User: The target is the MPN domain of UPF0758 protein Rxyl_1530 from Rubrobacter xylanophilus, and the binder is a nanobody.

Target sequence: VISSPADVDGLLRGRIANLDREHFVVVLLNTKNEVIEAPTISVGTLSSSLVHPREVFKPAIRASAASVVLAHNHPSGRVEPSREDREVTGRVAEAGGIIGIEVLDHVIVGEGYFSMKEHGML

Starting nanobody: QLQLVESGGGLVQAGGSLRLSCTASGSTGDMGWFRQGPGKEREFVAYIFSDGGSTYYADSVKGRFTISRDNAKNTLYLQMNSLKSEDTAVYYCAAIAKLSGRFRTVWGKGTRVTVSS

Backbone model:
């Protein structure tokens, strides 16, 4: 069950925190906030060509997800979001609002974690 | 200012077809159709991603409705076939656009579709 950004960090830390490339993951949640699955959407620097809303919502729709949480790492381990991270997040979240699959948060995992929701970026 | 104008609504007999259009005053990102029936909340109908190739439909319209877009004309379409009385609603066009540095959803004024039995 995912109830906080710390839960997302705990789920993904061992998988992506120390990787030497950016891994963008979408955590798919059911109506009870239980994890359905957490596929990797892209590997490499975040950009609109690598993280298009279609690539997020295609697996979410197939899995009948009620909501999603976005997550990724930075190879440096620093967790402050870039401008591209914020732009991708906004674009994906807006599409989710139309589709009816809410983007609950975007969590950057590294030396600690950064929740965009907790910082008012969602 | 981005504006969306729907057209093509009207009265149609059950089993009939109707094509809705939505013209945007400028470039948009992803687009979609919603509808609001009498006494009901607005509900999702169909979505088309900005690449023009990927679509998603509400279960109630799958196989009967087709969403498409012509980016050169800034126009979104909804082809509605095998219409039922339950399809009676005001149909709204929606588009995602970057406005003042933020992604926002812009809505049209709607076009009325009435399906008679």
């Amino acid at each position: 069950v995912i109830s906080s950004p710390a839960d997302v960090d705990g789920l993904l830390r061992g998988r992506i925190a120390n990787l030497d490339r950016e891994h963008f993951v979408v955590v798919l949640l059911n109506t009870k906030n239980e994890v359905i699955e957490a596929p990797t959407i892209s590997v490499g620097t975040l950009s609109s060509s690598l993280v298009h809303p279609r690539e997020v919502f295609k697996p979410a729709i197939r899995a009948s997800a009620a909501s999603v949480v976005l997550a990724h790492n930075h190879p440096s381990g620093r967790v402050e979001p870039s401008r591209e991270d914020r732009e991708v997040t906004g674009r994906v979240a807006e599409a989710g609002g139309i589709i009816g699959i809410e983007v609950l948060d975007h969590v950057i995992v590294g030396e600690g974690y950064f929740s965009m929701k907790e910082h008012g970026m969602l | 200012q981005l504006q969306l104008v729907e057209s093509g609504g009207g009265l149609v007999q059950a089993g009939g077809s109707l094509r809705l259009s939505c013209t945007a005053s400028g470039s948009t990102g992803d687009m979609g159709w919603f509808r609001q029936g009498p006494g009901k909340e607005r509900e999702f109908v169909a979505y088309i991603f900005s690449d023009g190739g990927s679509t998603y439909y509400a279960d109630s319209v799958k196989g009967r409705f087709t969403i498409s877009r012509d980016n050169a004309k800034n126009t979104l379409y909804l082809q509605m076939n095998s219409l039922k009385s339950e399809d009676t609603a005001v149909y709204y066009c929606a588009a995602i656009a970057k406005l003042s540095g933020r992604f926002r959803t812009v809505w049209g004024k709607g076009t009325r579709v009435t399906v008679s039995s």

Where do they meet?

Reply: The site is mostly helical. The target offers a hydrophobic patch at Ala95, Ile98 and Ile99, charged side chains at Glu87, Arg91 and Glu94, and a stretch including His52, Pro53, Arg54 and Ile61. Numbering is sequential along each chain, without an antibody scheme. All structures and binding outcomes here are computed, not measured.

User: Would a variant with p.Tyr47Ser, p.Phe49Tyr and p.Phe103Gly be preferred over the starting design?

Reply: No, the start is predicted to bind far better. Binder Tyr47 originally rests on target Ile98 and Ile99, binder Phe49 on target His52 through Arg54 and Ile99, and binder Phe103 along the helix bearing target Gly90. The variant cannot be placed reliably. Lost aromatic packing may be responsible, but no single swap can be blamed.

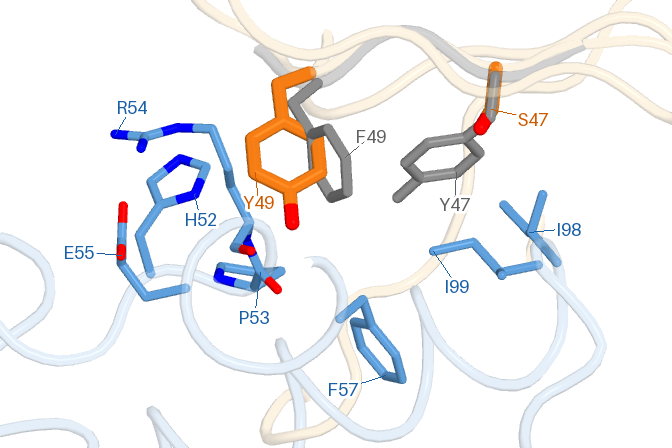
The p.Phe49Tyr and p.Tyr47Ser swaps are overlaid on the earlier pose, with old side chains gray, new ones orange and target residues, including Arg54 and Ile98, blue. In every panel, a dashed line is a polar contact in that particular model; the text goes by what most predictions agree on, which may be fewer bonds.

User: Would p.Phe49His outcompete the starting design?

Reply: No, it is predicted to lose badly, with no dependable binding position. Histidine is smaller and more polar, so in this setting it may poorly replace the phenyl ring against target Pro53 and Ile99.

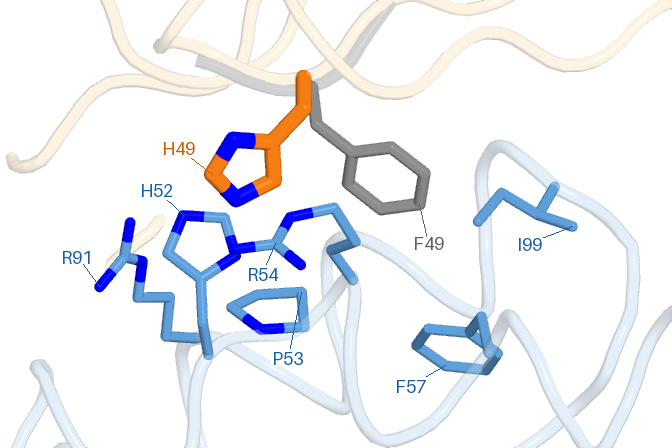
The p.Phe49His swap appears beside target His52, Pro53, Arg54 and Ile99.

User: How does p.Phe103Trp rate for binding?

Reply: Neutral, the predictions suggest, so it is not kept. Tryptophan preserves the packing on target Glu87, Gly90, Arg91 and Glu94 and adds a hydrogen bond to Glu87, which binder Lys98 now also leans against. A larger ring seems to fit without adding an advantage.

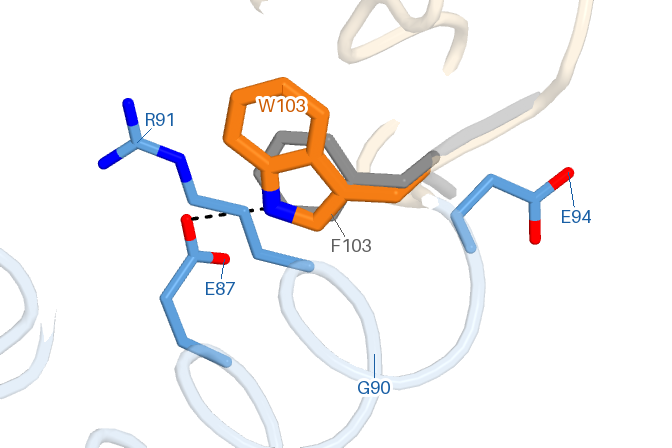
The p.Phe103Trp swap appears with target Glu87, Gly90, Arg91 and Glu94.

User: Would p.Ile96Val be preferred over the starting design?

Reply: No, predicted binding is far weaker. Binder Ile96 nestles against target Glu94, Ala95 and Ile98, whereas the valine variant has no trustworthy pose. Being one carbon smaller, valine may leave that space underfilled.

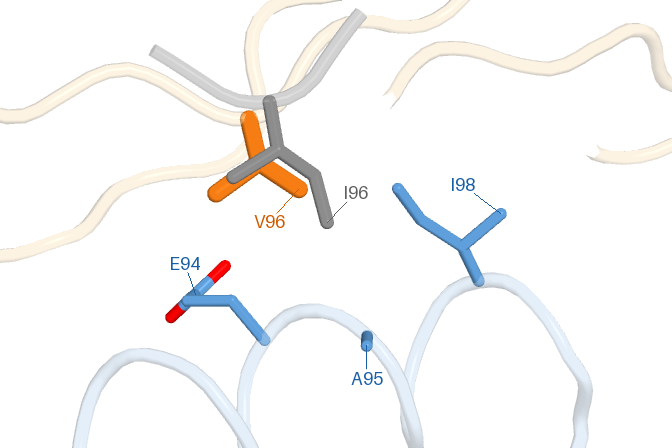
The p.Ile96Val swap is shown with target Glu94, Ala95 and Ile98.

User: Would p.Tyr47Val outcompete the start?

Reply: No, it is expected to lose by a wide margin. Binder Tyr47 covers target Ile98 and Ile99, and with valine the nanobody's placement becomes uncertain. Valine is hydrophobic but probably lacks the ring's reach.

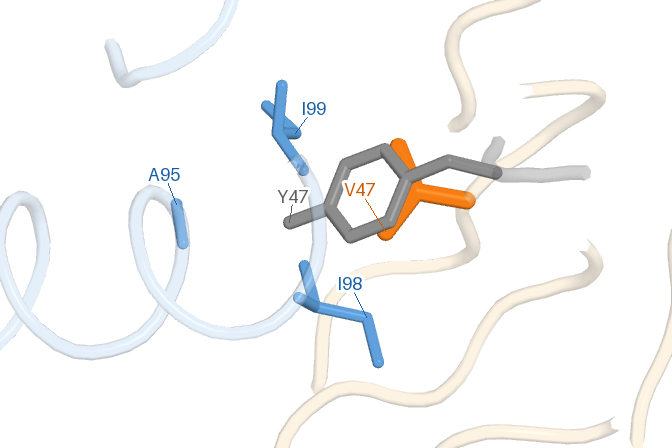
The p.Tyr47Val swap appears near target Ala95, Ile98 and Ile99.

User: How would you rate p.Phe49Ile?

Reply: Very harmful, by prediction, and no convincing complex forms. Branched isoleucine may not lie against target His52, Pro53 and Arg54 as the flat ring does, suggesting that hydrophobicity alone is insufficient.

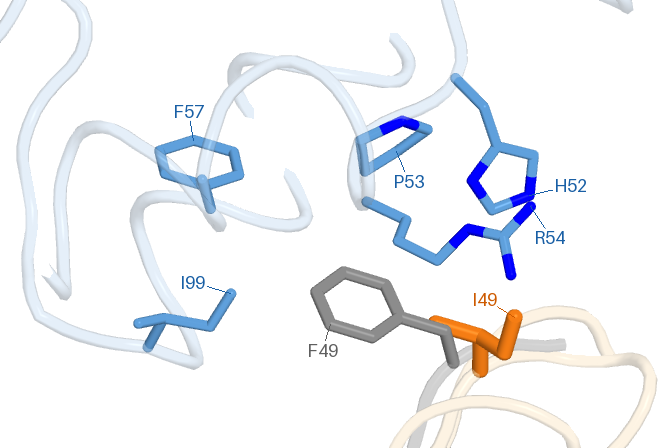
The p.Phe49Ile swap is drawn with target His52, Pro53, Arg54 and Ile99.

User: Would p.Ile96Val, p.Phe103Glu and p.Arg104Lys together be preferred over the start?

Reply: No, the start binds far better in the models, and this variant has no reliable pose. Binder Ile96 and Phe103 both press on target Glu94 and its neighbours, while binder Arg104 only grazes it. The valine swap is already unfavorable alone, so the others' shares are unclear.

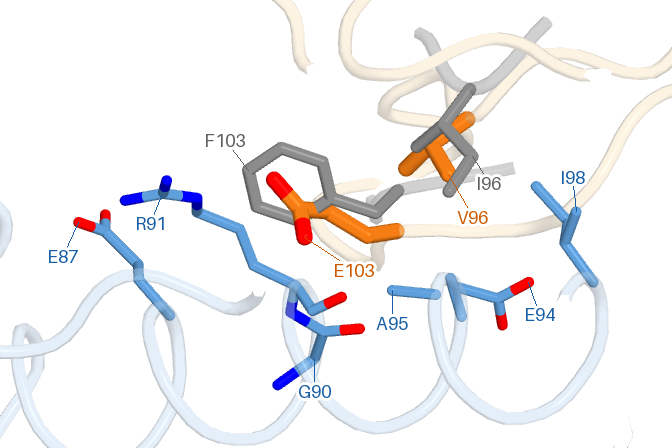
The p.Phe103Glu and p.Ile96Val swaps appear with target Glu87, Arg91, Glu94 and Ile98.

User: Would p.Phe103Glu alone outcompete the start?

Reply: No, it is predicted to fall far behind, with its docking unresolved. Glutamate removes the ring lying along the helix and may be repelled by target Glu87 and Glu94, despite the nearby Arg91.

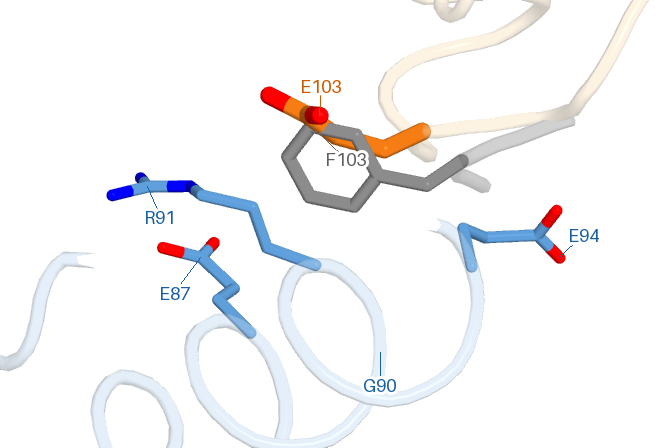
The p.Phe103Glu swap is shown beside target Glu87, Gly90, Arg91 and Glu94.

User: Rate p.Asp51Trp as a change to binding.

Reply: It is expected to be very harmful. Binder Asp51 packs and forms a salt bridge with target Arg54, while the variant finds no clear position. Tryptophan cannot supply that charge pairing, and its bulk may interfere.

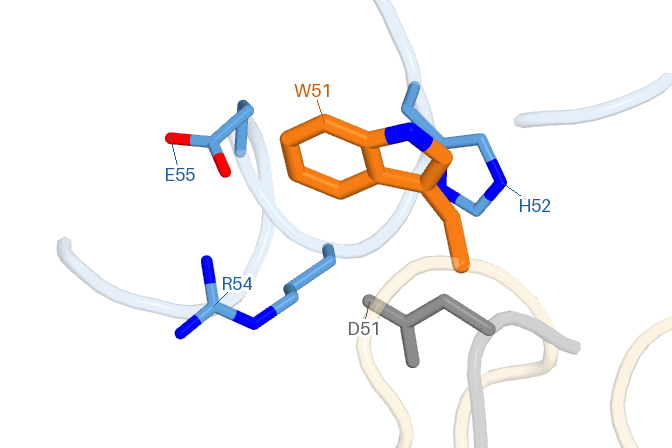
The p.Asp51Trp swap appears near target His52, Arg54 and Glu55.

User: Would p.Ser54Thr be preferred over the start?

Reply: No, neither is predicted to bind better, so serine stays. Both small side chains touch target Arg54, and the extra methyl group reaches no new partner.

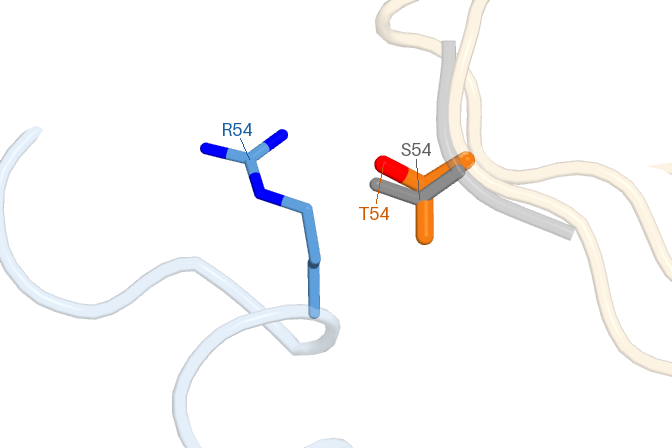
The p.Ser54Thr swap is drawn beside target Arg54.

User: Would p.Ser54Asp outcompete the start?

Reply: No, the prediction is that it loses. Aspartate still touches target Arg54 and gains a salt bridge with target Lys58, so the contacts do not explain the decline.

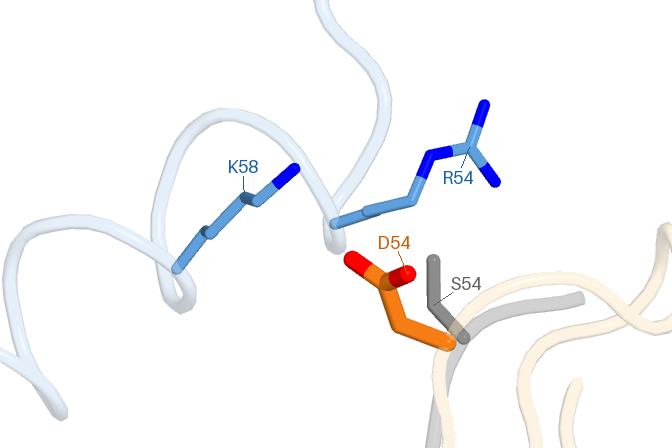
The p.Ser54Asp swap appears with target Arg54 and Lys58.

User: How does p.Ser54Phe rate?

Reply: Beneficial, according to the predictions, making this the best design so far. Serine touches only target Arg54, while phenylalanine also reaches target Lys58 and Ile61. Arginine and lysine have long hydrocarbon stems, and covering this surface may be worth more than pairing with its charges.

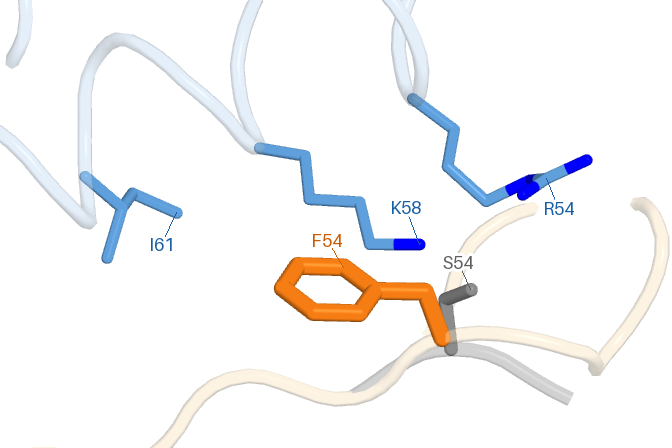
The p.Ser54Phe swap appears with target Arg54, Lys58 and Ile61.

User: Would adding p.Gly29Asp be preferred over the best design so far?

Reply: Yes, it is predicted to bind better and is carried forward. Glycine has no stable contact, whereas aspartate forms a salt bridge with target Arg91. That pairing plausibly outweighs binder Phe54 slipping off target Ile61.

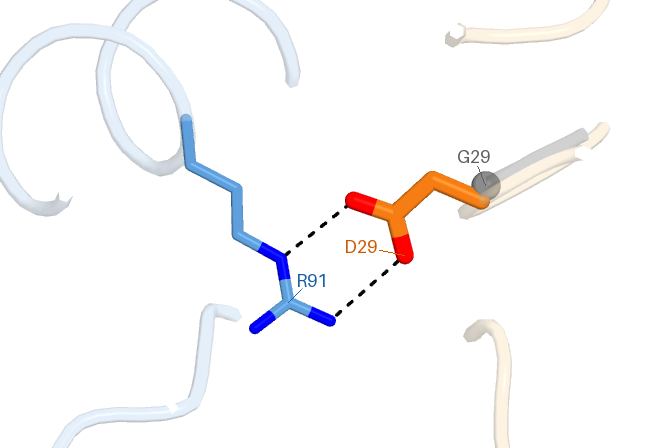
The p.Gly29Asp swap is shown beside target Arg91.

User: Would p.Lys98Phe outcompete that design?

Reply: Plausibly not; they are evenly matched in the models, and lysine stays. Binder Lys98's salt bridge to target Glu87 disappears and the new ring finds no lasting partner, though binder Phe54 regains target Ile61. That bridge appears dispensable.

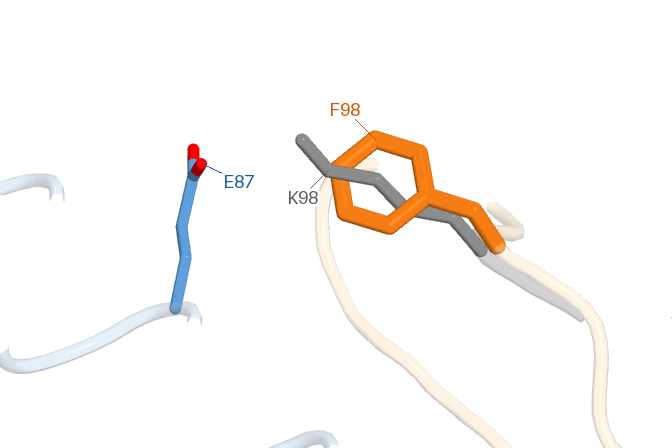
The p.Lys98Phe swap is drawn with target Glu87.

User: How would you rate p.Asp30Ser?

Reply: Strongly harmful to predicted binding, so it is dropped. Binder Asp30 only brushes target His52, Pro53 and Ala95, serine makes no consistent contact, and binder Phe54 regains target Ile61. These small shifts leave so large a loss unexplained.

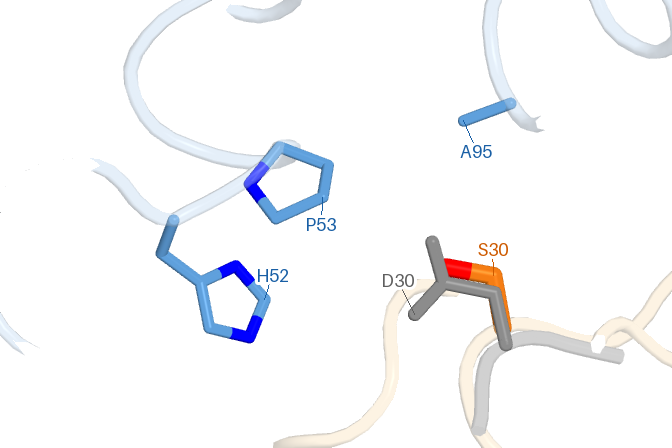
The p.Asp30Ser swap appears near target His52, Pro53 and Ala95.

User: Would p.Phe103Ile be preferred over the best design so far?

Reply: No, keeping phenylalanine gives far better computed binding. The ring here covers target Glu87, Gly90 and Arg91, while isoleucine trades Glu87 for Glu94. Since tryptophan is tolerated, this helix face seems to suit a broad aromatic surface.

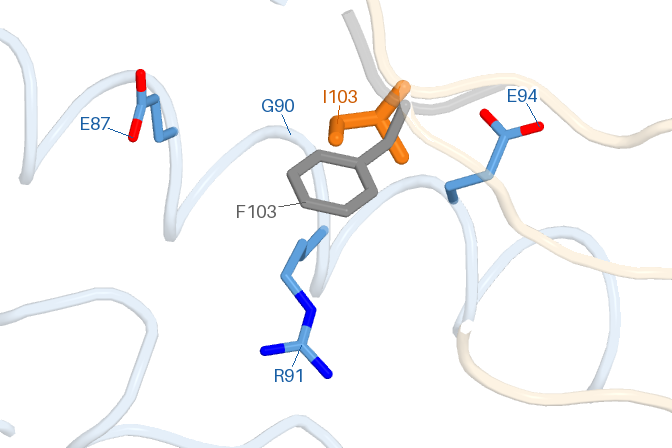
The p.Phe103Ile swap is shown with target Glu87, Gly90, Arg91 and Glu94.

User: Would p.Asp30Ser, p.Phe49His and p.Ile96Val together outcompete the best design so far?

Reply: Yes, the variant is predicted to win, and all three swaps are kept. Binder Ser30 skims target Pro53, Ala95 and Ile98. Binder His49 holds target Pro53 and Arg54 but gives up His52 and Ile99, and binder Val96 holds target Glu94 but gives up Ala95 and Ile98.

Elsewhere, binder Asp29, Phe44 and Phe54 gain packing on target Arg91, Ile98 and Ile61, respectively. Binder Ser50 loses its hydrogen bond to target His52, and binder Thr105 leaves target Ile98.

Each swap alone is strongly unfavorable, although the histidine and valine results come from the starting design. Smaller side chains together may let the interface resettle, perhaps helped by the swaps already adopted, but none earns individual credit.

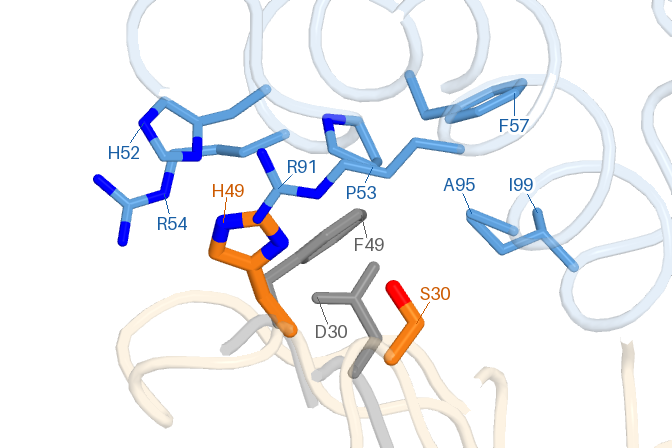
The p.Phe49His and p.Asp30Ser swaps appear with target His52, Pro53, Arg54 and Ala95.

User: How does p.Asp51Glu rate on that design?

Reply: Very harmful, the predictions indicate, so aspartate stays. The salt bridge to target Arg54 is lost, glutamate has no persistent contact, and the nanobody docks differently. The charge is unchanged, which suggests that side-chain length matters too.

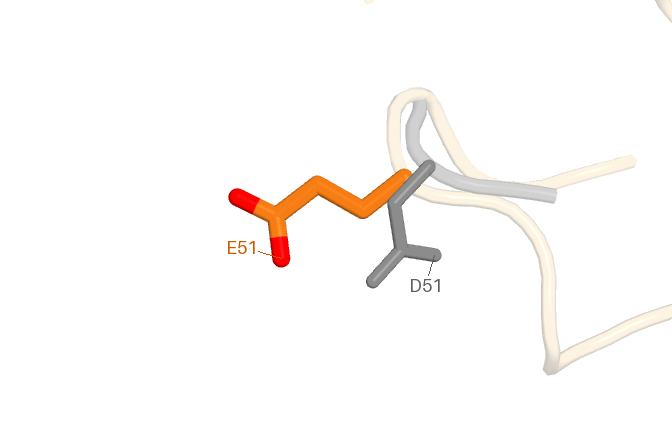
The p.Asp51Glu swap is shown with the old binder laid onto the new pose and no target residue near enough to draw.

User: Which design is best overall?

Reply: The one carrying p.Gly29Asp, p.Asp30Ser, p.Phe49His, p.Ser54Phe and p.Ile96Val. It is predicted to bind far better than the start, with a confidently modelled interface.

Final sequence: QLQLVESGGGLVQAGGSLRLSCTASGSTDSMGWFRQGPGKEREFVAYIHSDGGFTYYADSVKGRFTISRDNAKNTLYLQMNSLKSEDTAVYYCAAVAKLSGRFRTVWGKGTRVTVSS

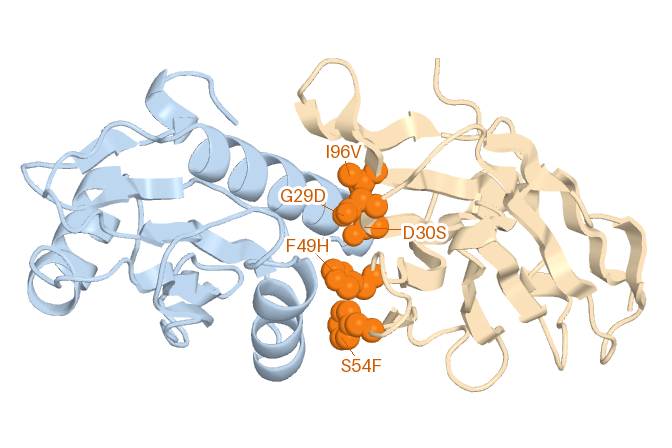
The final complex shows the target in pale blue, the binder in pale orange and side chains differing from the start as orange spheres.

User: What does this target want from a binder?

Reply: The predictions favor aromatic cover, with binder Phe34, Phe44, Tyr47 and Tyr56 around target Ile98 and Ile99, binder Phe54 across target Arg54, Lys58 and Ile61, and phenylalanine or tryptophan at binder position 103 over target Gly90. They also favor binder Asp29 and Asp51 paired with target Arg91 and Arg54, respectively. Hydrogen bonds join binder Ser50 to target Arg91 and binder Thr105 to target Glu94, though no swap tests them.

On the binder, they disfavor a small side chain at 47, glutamate or isoleucine at 103, a longer or bulkier residue at 51, and aspartate at 54. Binder Ser30, His49 and Val96 are favored as a set alongside Asp29 and Phe54, but not in the variants that introduce them singly.